Q: The target is a cAMP-binding domain from Bacteroidota, belonging to CRP or a regulatory subunit of cAMP-dependent protein kinases.

Target sequence: MIDNFERFITSETACTKDEVKLICSLATEKKLRRRQLLMHEGEVCRFKAFVIKGLLRTYRTGDDGAEYNMRFAVENGWMLDTESYNSQLPSKYNIEALEDTAVLLWSRETMDKIFEAVPAFRSYSEKLKTSSHDANLNRILMNISYTAEEKYQEFVTSFPDVFRRIPLHMVASYLGVSRETLSRIRHAQLKRQKEFNDNGQQ

Starting nanobody, numbered sequentially: QVKLEESGGGLVQAGGSLRLSCAASGSISSINSMGWFRQAPGKEREFVADITWDSGSTYYADSVKGRFTIYRDNYKNTVYLQMNSLKPEDTAVYYCNAESIAAAPDYWGQGTQVTVSS

A model of the two together, with the target as the first chain:
Amino acid sequence: MIDNFERFITSETACTKDEVKLICSLATEKKLRRRQLLMHEGEVCRFKAFVIKGLLRTYRTGDDGAEYNMRFAVENGWMLDTESYNSQLPSKYNIEALEDTAVLLWSRETMDKIFEAVPAFRSYSEKLKTSSHDANLNRILMNISYTAEEKYQEFVTSFPDVFRRIPLHMVASYLGVSRETLSRIRHAQLKRQKEFNDNGQQ
Amino acid sequence: QVKLEESGGGLVQAGGSLRLSCAASGSISSINSMGWFRQAPGKEREFVADITWDSGSTYYADSVKGRFTIYRDNYKNTVYLQMNSLKPEDTAVYYCNAESIAAAPDYWGQGTQVTVSS
């Protein structure tokens, strides 16, 4: 619902209600069925997407046919391939709906006009870029220094909404951990939780 | 609830082949992937192969790549594991597995014994 976008942006930015209505008026709404692609590998990313409802992933299919998950976006999240969007060169990635999903889309040209007309929204965008940069650095640190169990726990803690909505093999792909290793870790976690619940119930 | 029923296990000589079947029933719309795990006596259950339900993408443990093929029947809600070039090391109880989401426990079948004689 567009009203949810307006409420979210109004609460997260210094934009006025009239400014948020302007931003919404320039969007194109798109609905995706589960497993539909918003963008195919090899296409240029010409948009920014805001998730009204549903779940998107960014992934690449390797030469071996395996899928490598790069990023997820749930409600109130943004999705694009920033490198392709900025460079206007073909994307290395697919963007796919993992659920029935509704998004708002702005073209690059429309977003540039919005940034000129609504400085508060530009400020919001710069804050998002900084947060994304910090998250990417943290992911590099995790890949370098975390055990598989630490990676799993960090995912569960940092992305509880995604964790509750995607299968384990996509978590494994995102973390760069084998499905077998994560299955063992999850089993141990479920066993520990069961033992805690049994012991803690009086 | 999802119910999984395995079949196709048995005794086979080394170098032989078997095909396992797993039929899913119940709340099958919630399934994101189906596959196979195996457990030899005294060992932990280990991943064998998996197929995503909608896309058909397949994943294999290194120990079975090139010998095992997982595939699905478009009409029967059934996943098959074709096991070729079987080795004594493949001897195990094979369990069908269905995954919905990472936060929830998987669904499991009762298991079917595969025995590969040397």

A: All structures and effects here come from computation, not experiment.

Q: The nanobody's Tyr59, in CDR2, rests against target Ala66. Which way does replacing Tyr59 with Met shift predicted affinity?

A: Neither way, so the starting design remains the template. Methionine finds no steady contact, suggesting that the Ala66 contact contributes little.

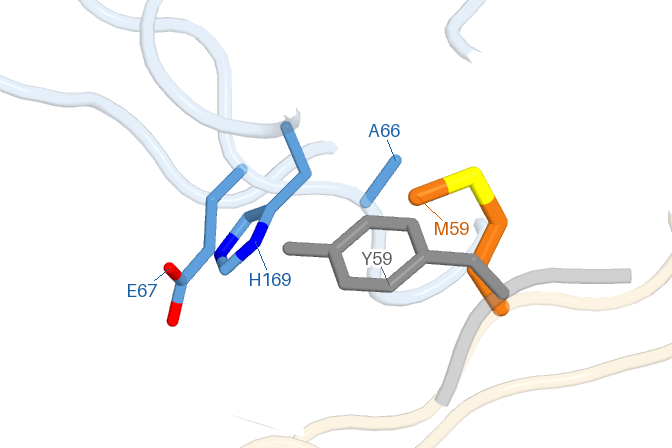
Tyr59 to Met, with the old side chain gray, the new orange, and target Ala66, Glu67 and His169 blue. Here and below, any dashes link polar atoms that lie close in one sampled model; the text follows the consensus of the predictions, so the two can differ.

Q: CDR2's Ser55 grazes target Arg35 and Glu67. Does Ser55 to Asp enhance predicted affinity?

A: No, it is comparable, and the template stays. Aspartate finds no lasting partner, and gains and losses elsewhere may cancel.

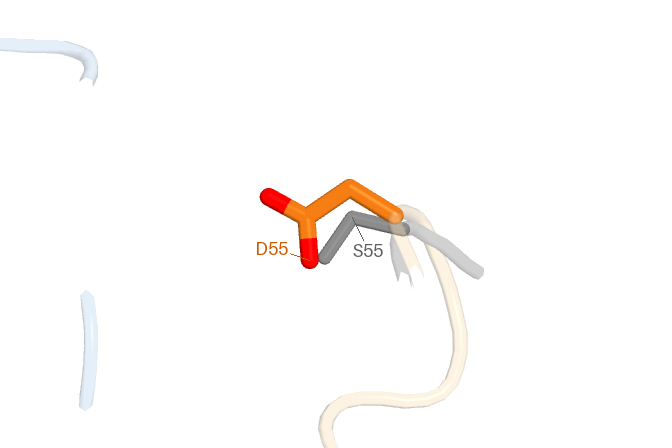
Ser55 to Asp, with the old binder laid onto the new pose and no target residue close enough to draw.

Q: In CDR3, Ile101 packs against target Arg165 and Ile166. Would Ile101 to Ser be expected to mature affinity?

A: Yes, greatly, and it enters the template. Serine still meets Arg165 and hydrogen-bonds to the target's Arg164 backbone. Its small size may let the nanobody settle differently: framework Glu44 now pairs with target Lys191, and Tyr59 reaches target His169.

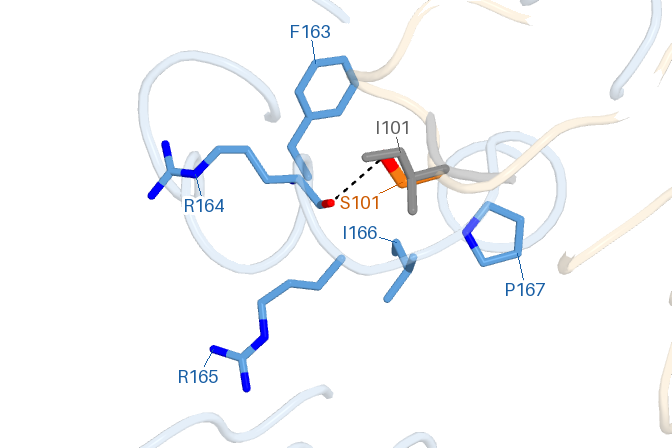
Ile101 to Ser beside target Arg164, Arg165 and Ile166.

Q: Given those contacts at Ser101, is Ser101 to Thr predicted to bind worse?

A: Yes, far worse, and serine stays. Threonine keeps the backbone hydrogen bond, so a hydroxyl is not enough. Its extra methyl may shift the fit, as the nanobody's Tyr59 loses its hydrogen bond to target His169.

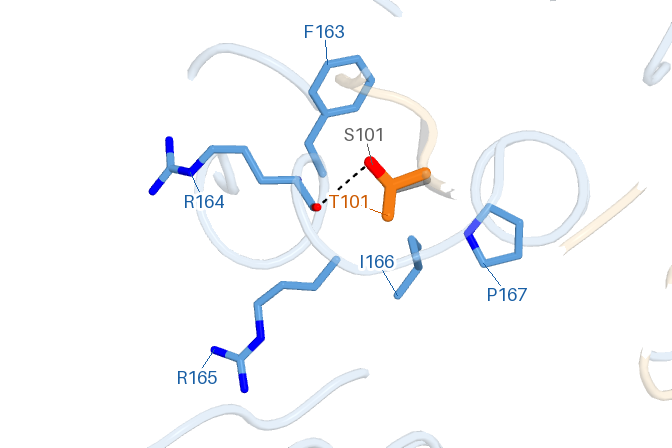
Ser101 to Thr beside target Arg164 and Arg165.

Q: CDR3's Ala104 only brushes target Arg186. Does Ala104 to Asp improve predicted binding?

A: No, it is a large step backward and is dropped. No reliable docking emerges, despite the opposite charge nearby, so contacts cannot explain the loss.

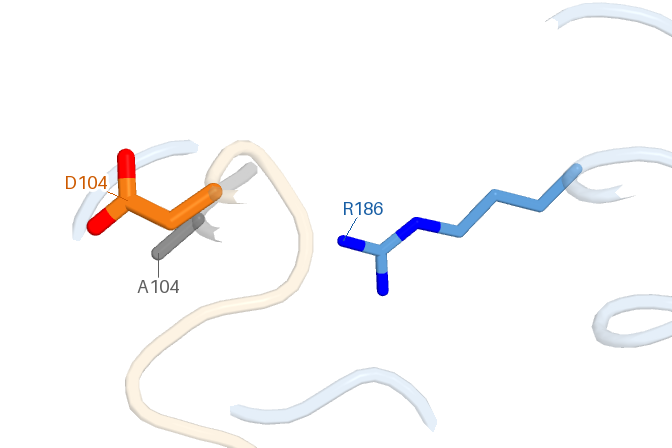
Ala104 to Asp near target Arg186.

Q: Ser55 skims target Arg35. CDR3's Ala102 nestles against target Phe163 and Leu168, its backbone hydrogen-bonding to Ile166 and Arg186. Where do Ser55 to Asn and Ala102 to Val together send predicted affinity?

A: Sharply downward, leaving the template unchanged. The pose becomes uncertain. Branched valine might crowd a snug site, but neither replacement is isolated.

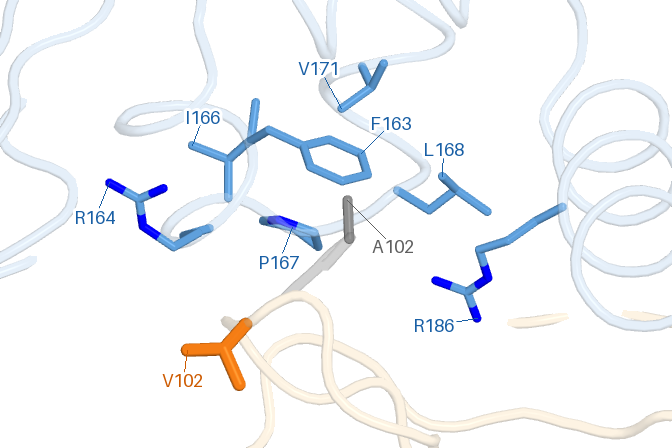
Ala102 to Val, laid onto the earlier pose, among target Phe163, Ile166, Leu168 and Arg186.

Q: In CDR2, Asp50 forms a salt bridge with target Arg179, while Ser57 has no steady partner. Do Asp50 to Tyr and Ser57 to Lys enhance predicted affinity?

A: No, it is greatly diminished, and both are discarded. No convincing complex forms. Losing the bridge is a plausible cause, though lysine may contribute.

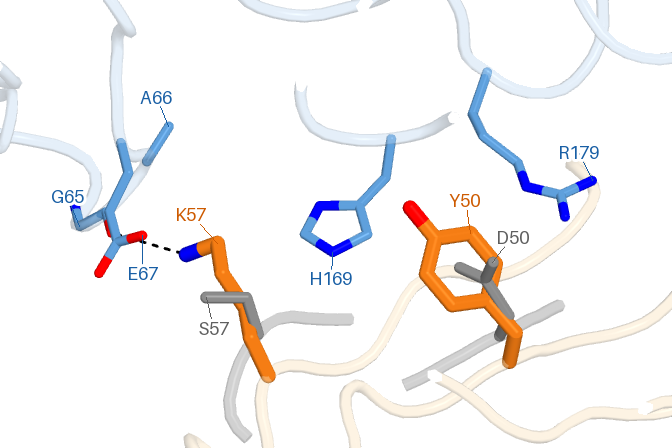
Asp50 to Tyr and Ser57 to Lys near target Glu67, His169 and Arg179.

Q: Back at Ala104, with its light touch on target Arg186, would Ala104 to Tyr be expected to mature affinity?

A: No, it erodes it badly, so alanine stays. The ring reaches target Arg164, but Glu44 loses its bridge to target Lys191. Given the aspartate result, this loop position may need a small residue.

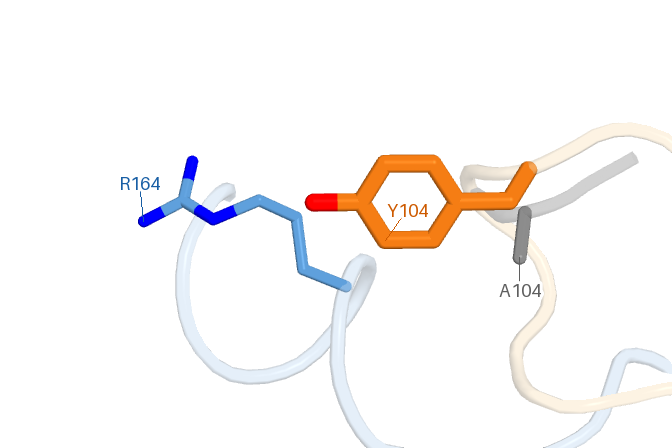
Ala104 to Tyr beside target Arg164.

Q: Asp50 still pairs with target Arg179. Is Asp50 to Gly alone predicted to bind worse?

A: Yes, far worse, with no dependable pose, and aspartate is retained. Glycine adds no bulk, which points to the missing carboxylate, although added flexibility could matter.

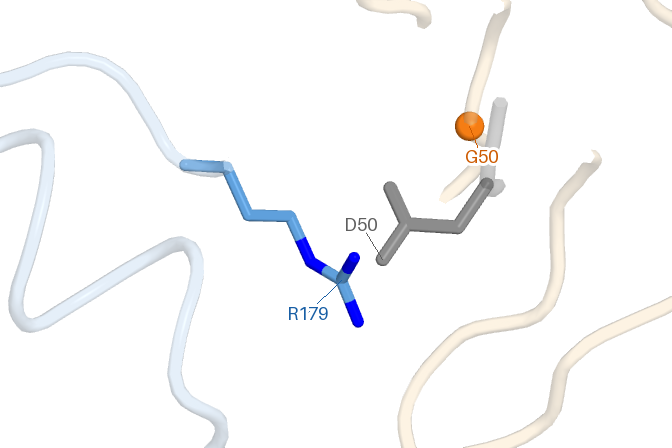
Asp50 to Gly near target Arg179.

Q: Besides Asp50's bridge, CDR2's Asp54 pairs with target Arg34 and leans on Arg35, which Ser55 grazes. Do Asp50 to Arg, Asp54 to Thr and Ser55 to Phe improve predicted binding?

A: No, they are a major setback, and none is kept. The docking is unreliable. Removing two acids and adding a base probably suits this arginine-rich surface poorly, though the effects cannot be separated.

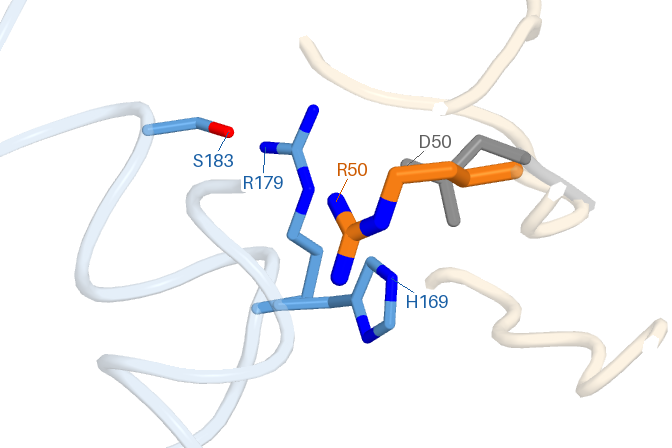
Asp50 to Arg, laid onto the earlier pose, near target His169, Arg179 and Ser183.

Q: Tyr59 now hydrogen-bonds to target His169 and packs against it and Arg179. Which way does Tyr59 to Arg move predicted affinity?

A: Steeply downward, so the template holds. Arginine touches His169 without the hydrogen bond, and its charge may be unwelcome near Arg179.

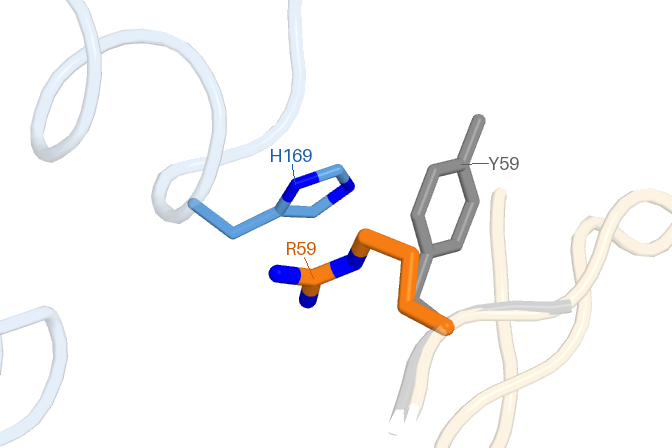
Tyr59 to Arg beside target His169, with the old binder laid onto the new pose.

Q: CDR1's Asn32 hydrogen-bonds to target Arg34 and touches Pro167, Tyr59 meets target His169 and Arg179, and Ser101 holds the target's Arg164 backbone. Do Asn32 to Tyr, Tyr59 to Phe and Ser101 to Trp enhance predicted affinity?

A: No, it falls heavily, and all are dropped. No trustworthy pose remains. Tryptophan may be too large where even threonine fares poorly, but all three alter hydrogen-bonding groups.

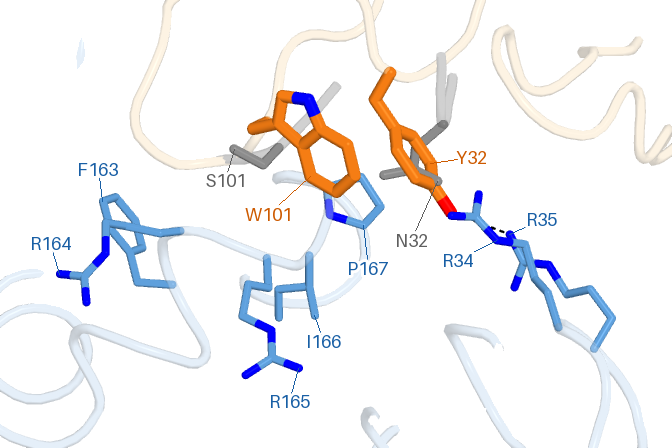
Ser101 to Trp and Asn32 to Tyr near target Arg34, Arg164, Arg165 and Pro167.

Q: Asp54 bridges to target Arg34, Ser55 skims Arg35, and Tyr59 engages His169 and Arg179. Would Asp54 to Tyr, Ser55 to His and Tyr59 to Ser be expected to mature affinity?

A: Yes, and all three join the template. Tyr54 lies against target Arg34 and Arg35, hydrogen-bonding to both. His55 hydrogen-bonds to target Arg57 and Glu96. Ser59 keeps the His169 bond, and Asp50 gains one there too. The broader network may explain the shared gain.

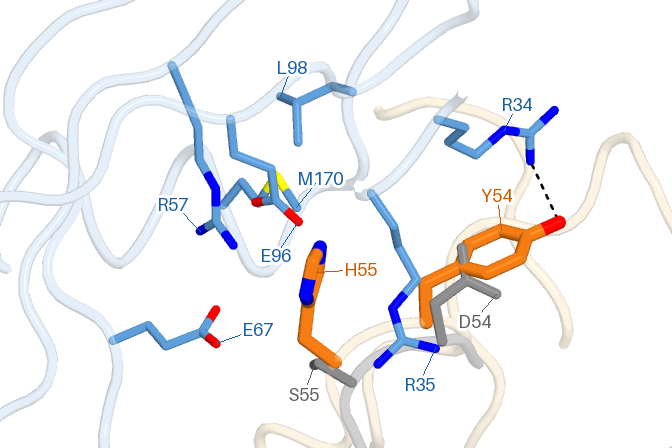
Asp54 to Tyr and Ser55 to His near target Arg34, Arg35, Arg57, Glu67 and Glu96.

Q: Ser59 bonds to target His169 and touches Arg179. Is the reversal, Ser59 to Tyr, predicted to bind worse?

A: Yes, so serine stays. Tyrosine touches both, but it and Asp50 lack hydrogen bonds to His169. In this template, the smaller side chain probably gives better access to that histidine.

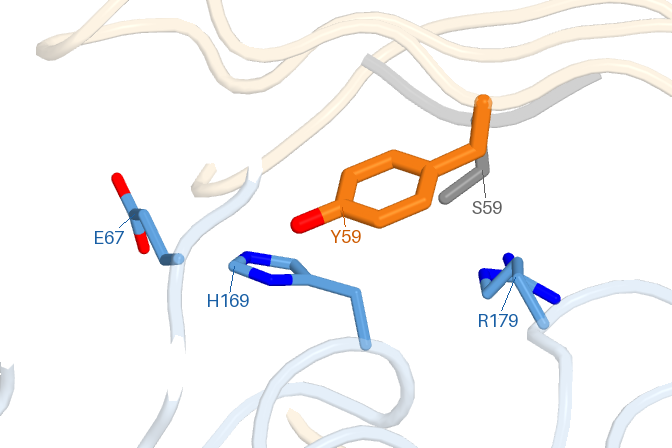
Ser59 to Tyr near target Glu67, His169 and Arg179.

Q: Tyr54 lies against target Arg34 and Arg35. Does Tyr54 to Glu improve predicted binding?

A: No, it is a big step backward, with no credible docking, and tyrosine remains. Aspartate served here earlier, so shape and reach probably matter beyond charge.

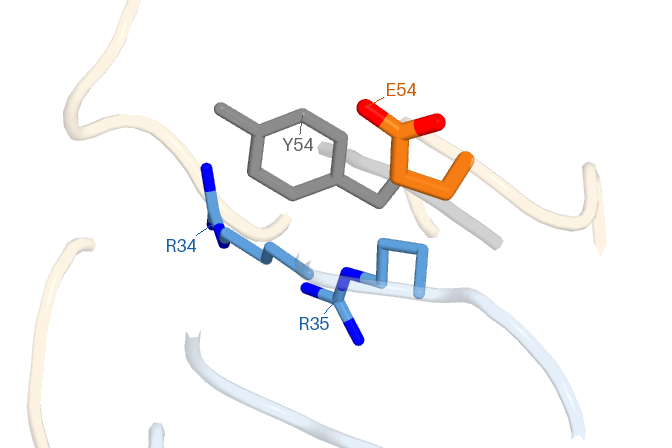
Tyr54 to Glu near target Arg34 and Arg35.

Q: Ser101 bonds to the target's Arg164 backbone and touches Arg165. Where does Ser101 to Tyr take predicted affinity?

A: Far downward, and serine is kept. Like the original isoleucine, tyrosine contacts Arg165 and Ile166 without that bond, again suggesting that bulk fits poorly.

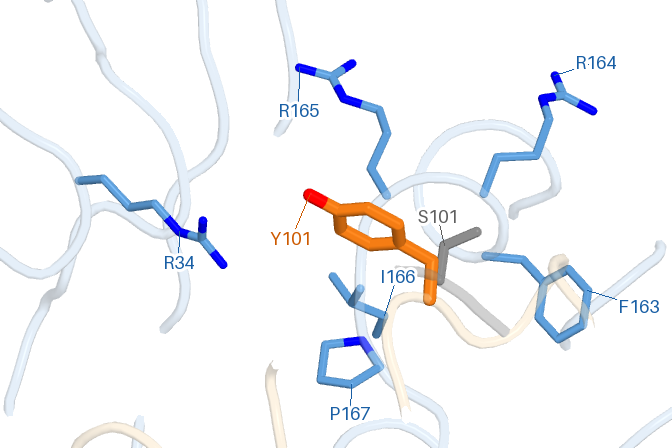
Ser101 to Tyr near target Arg164, Arg165 and Ile166.

Q: CDR2's Thr52 rests on target His169. Does Thr52 to Asp enhance predicted affinity?

A: Yes, and it enters the template. Aspartate forms a salt bridge with target Arg35 and hydrogen-bonds to His169, as Asp50 lets go of that histidine. These gains apparently outweigh the like charge of nearby target Glu67.

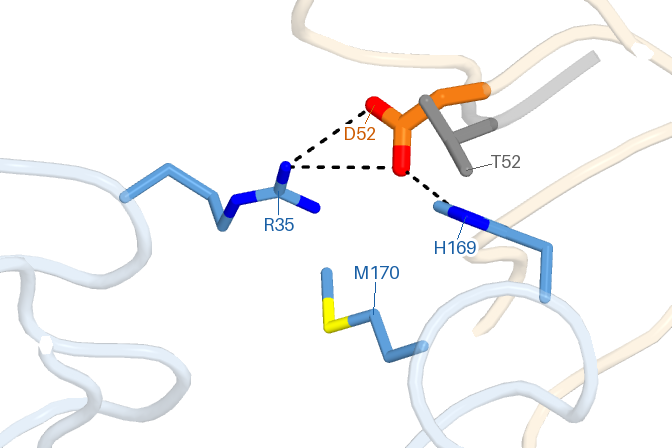
Thr52 to Asp near target Arg35, His169 and Met170.

Q: His55 now hydrogen-bonds to target Arg35 and Glu96, and both it and Ser57 touch target Glu67. Would His55 to Ser and Ser57 to Val be expected to mature affinity?

A: Yes, and both are carried forward. Ser55 makes only glancing contact, while Val57 packs against Glu67. Hydrogen bonds are lost, so the contacts do not explain the gain, and neither replacement can take sole credit.

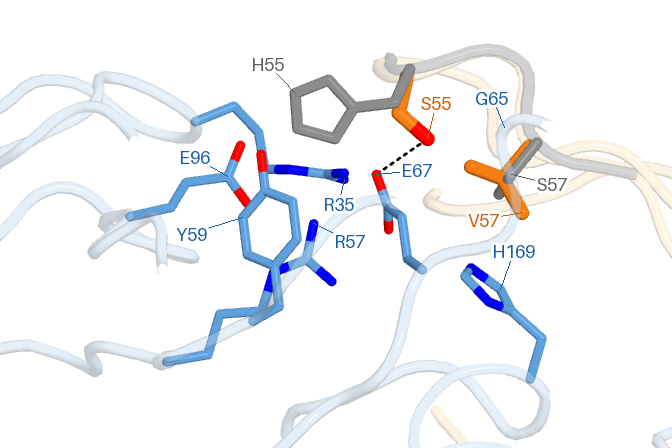
His55 to Ser and Ser57 to Val near target Arg35, Glu67 and Glu96.

Q: Which design comes out best overall?

A: The template from that round, with a confidently modelled interface and predicted binding far better than the start. It carries Thr52 to Asp, Asp54 to Tyr, Ser57 to Val, Tyr59 to Ser and Ile101 to Ser.

Final sequence: QVKLEESGGGLVQAGGSLRLSCAASGSISSINSMGWFRQAPGKEREFVADIDWYSGVTSYADSVKGRFTIYRDNYKNTVYLQMNSLKPEDTAVYYCNAESSAAAPDYWGQGTQVTVSS

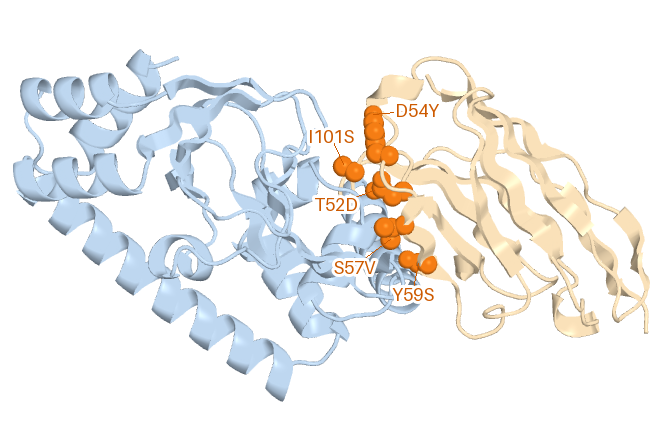
The final complex, with the target pale blue, the binder pale orange and side chains that differ from the start as orange spheres.

Q: What does this target want from a binder?

A: The predictions favor well-placed acids facing its basic residues: Asp50 and Glu99 against target Arg179, Glu99 and Asp106 against Arg186, Asp52 against Arg35, and Glu44 against Lys191. They also favor Tyr54 lying across target Arg34 and Arg35, supported by Asn32, and a small serine at binder position 59.

In CDR3, they favor small side chains, with Ser101, Ala102 and Ala103 hydrogen-bonding to the target's backbone at Arg164, Ile166 and Phe163, respectively.

They disfavor losing Asp50, enlarging Ser101 or Ala104, and placing arginine at 59. Negative charge alone is not enough: aspartate at 55 brings no predicted gain, while glutamate at 54 and aspartate at 104 bring large predicted losses.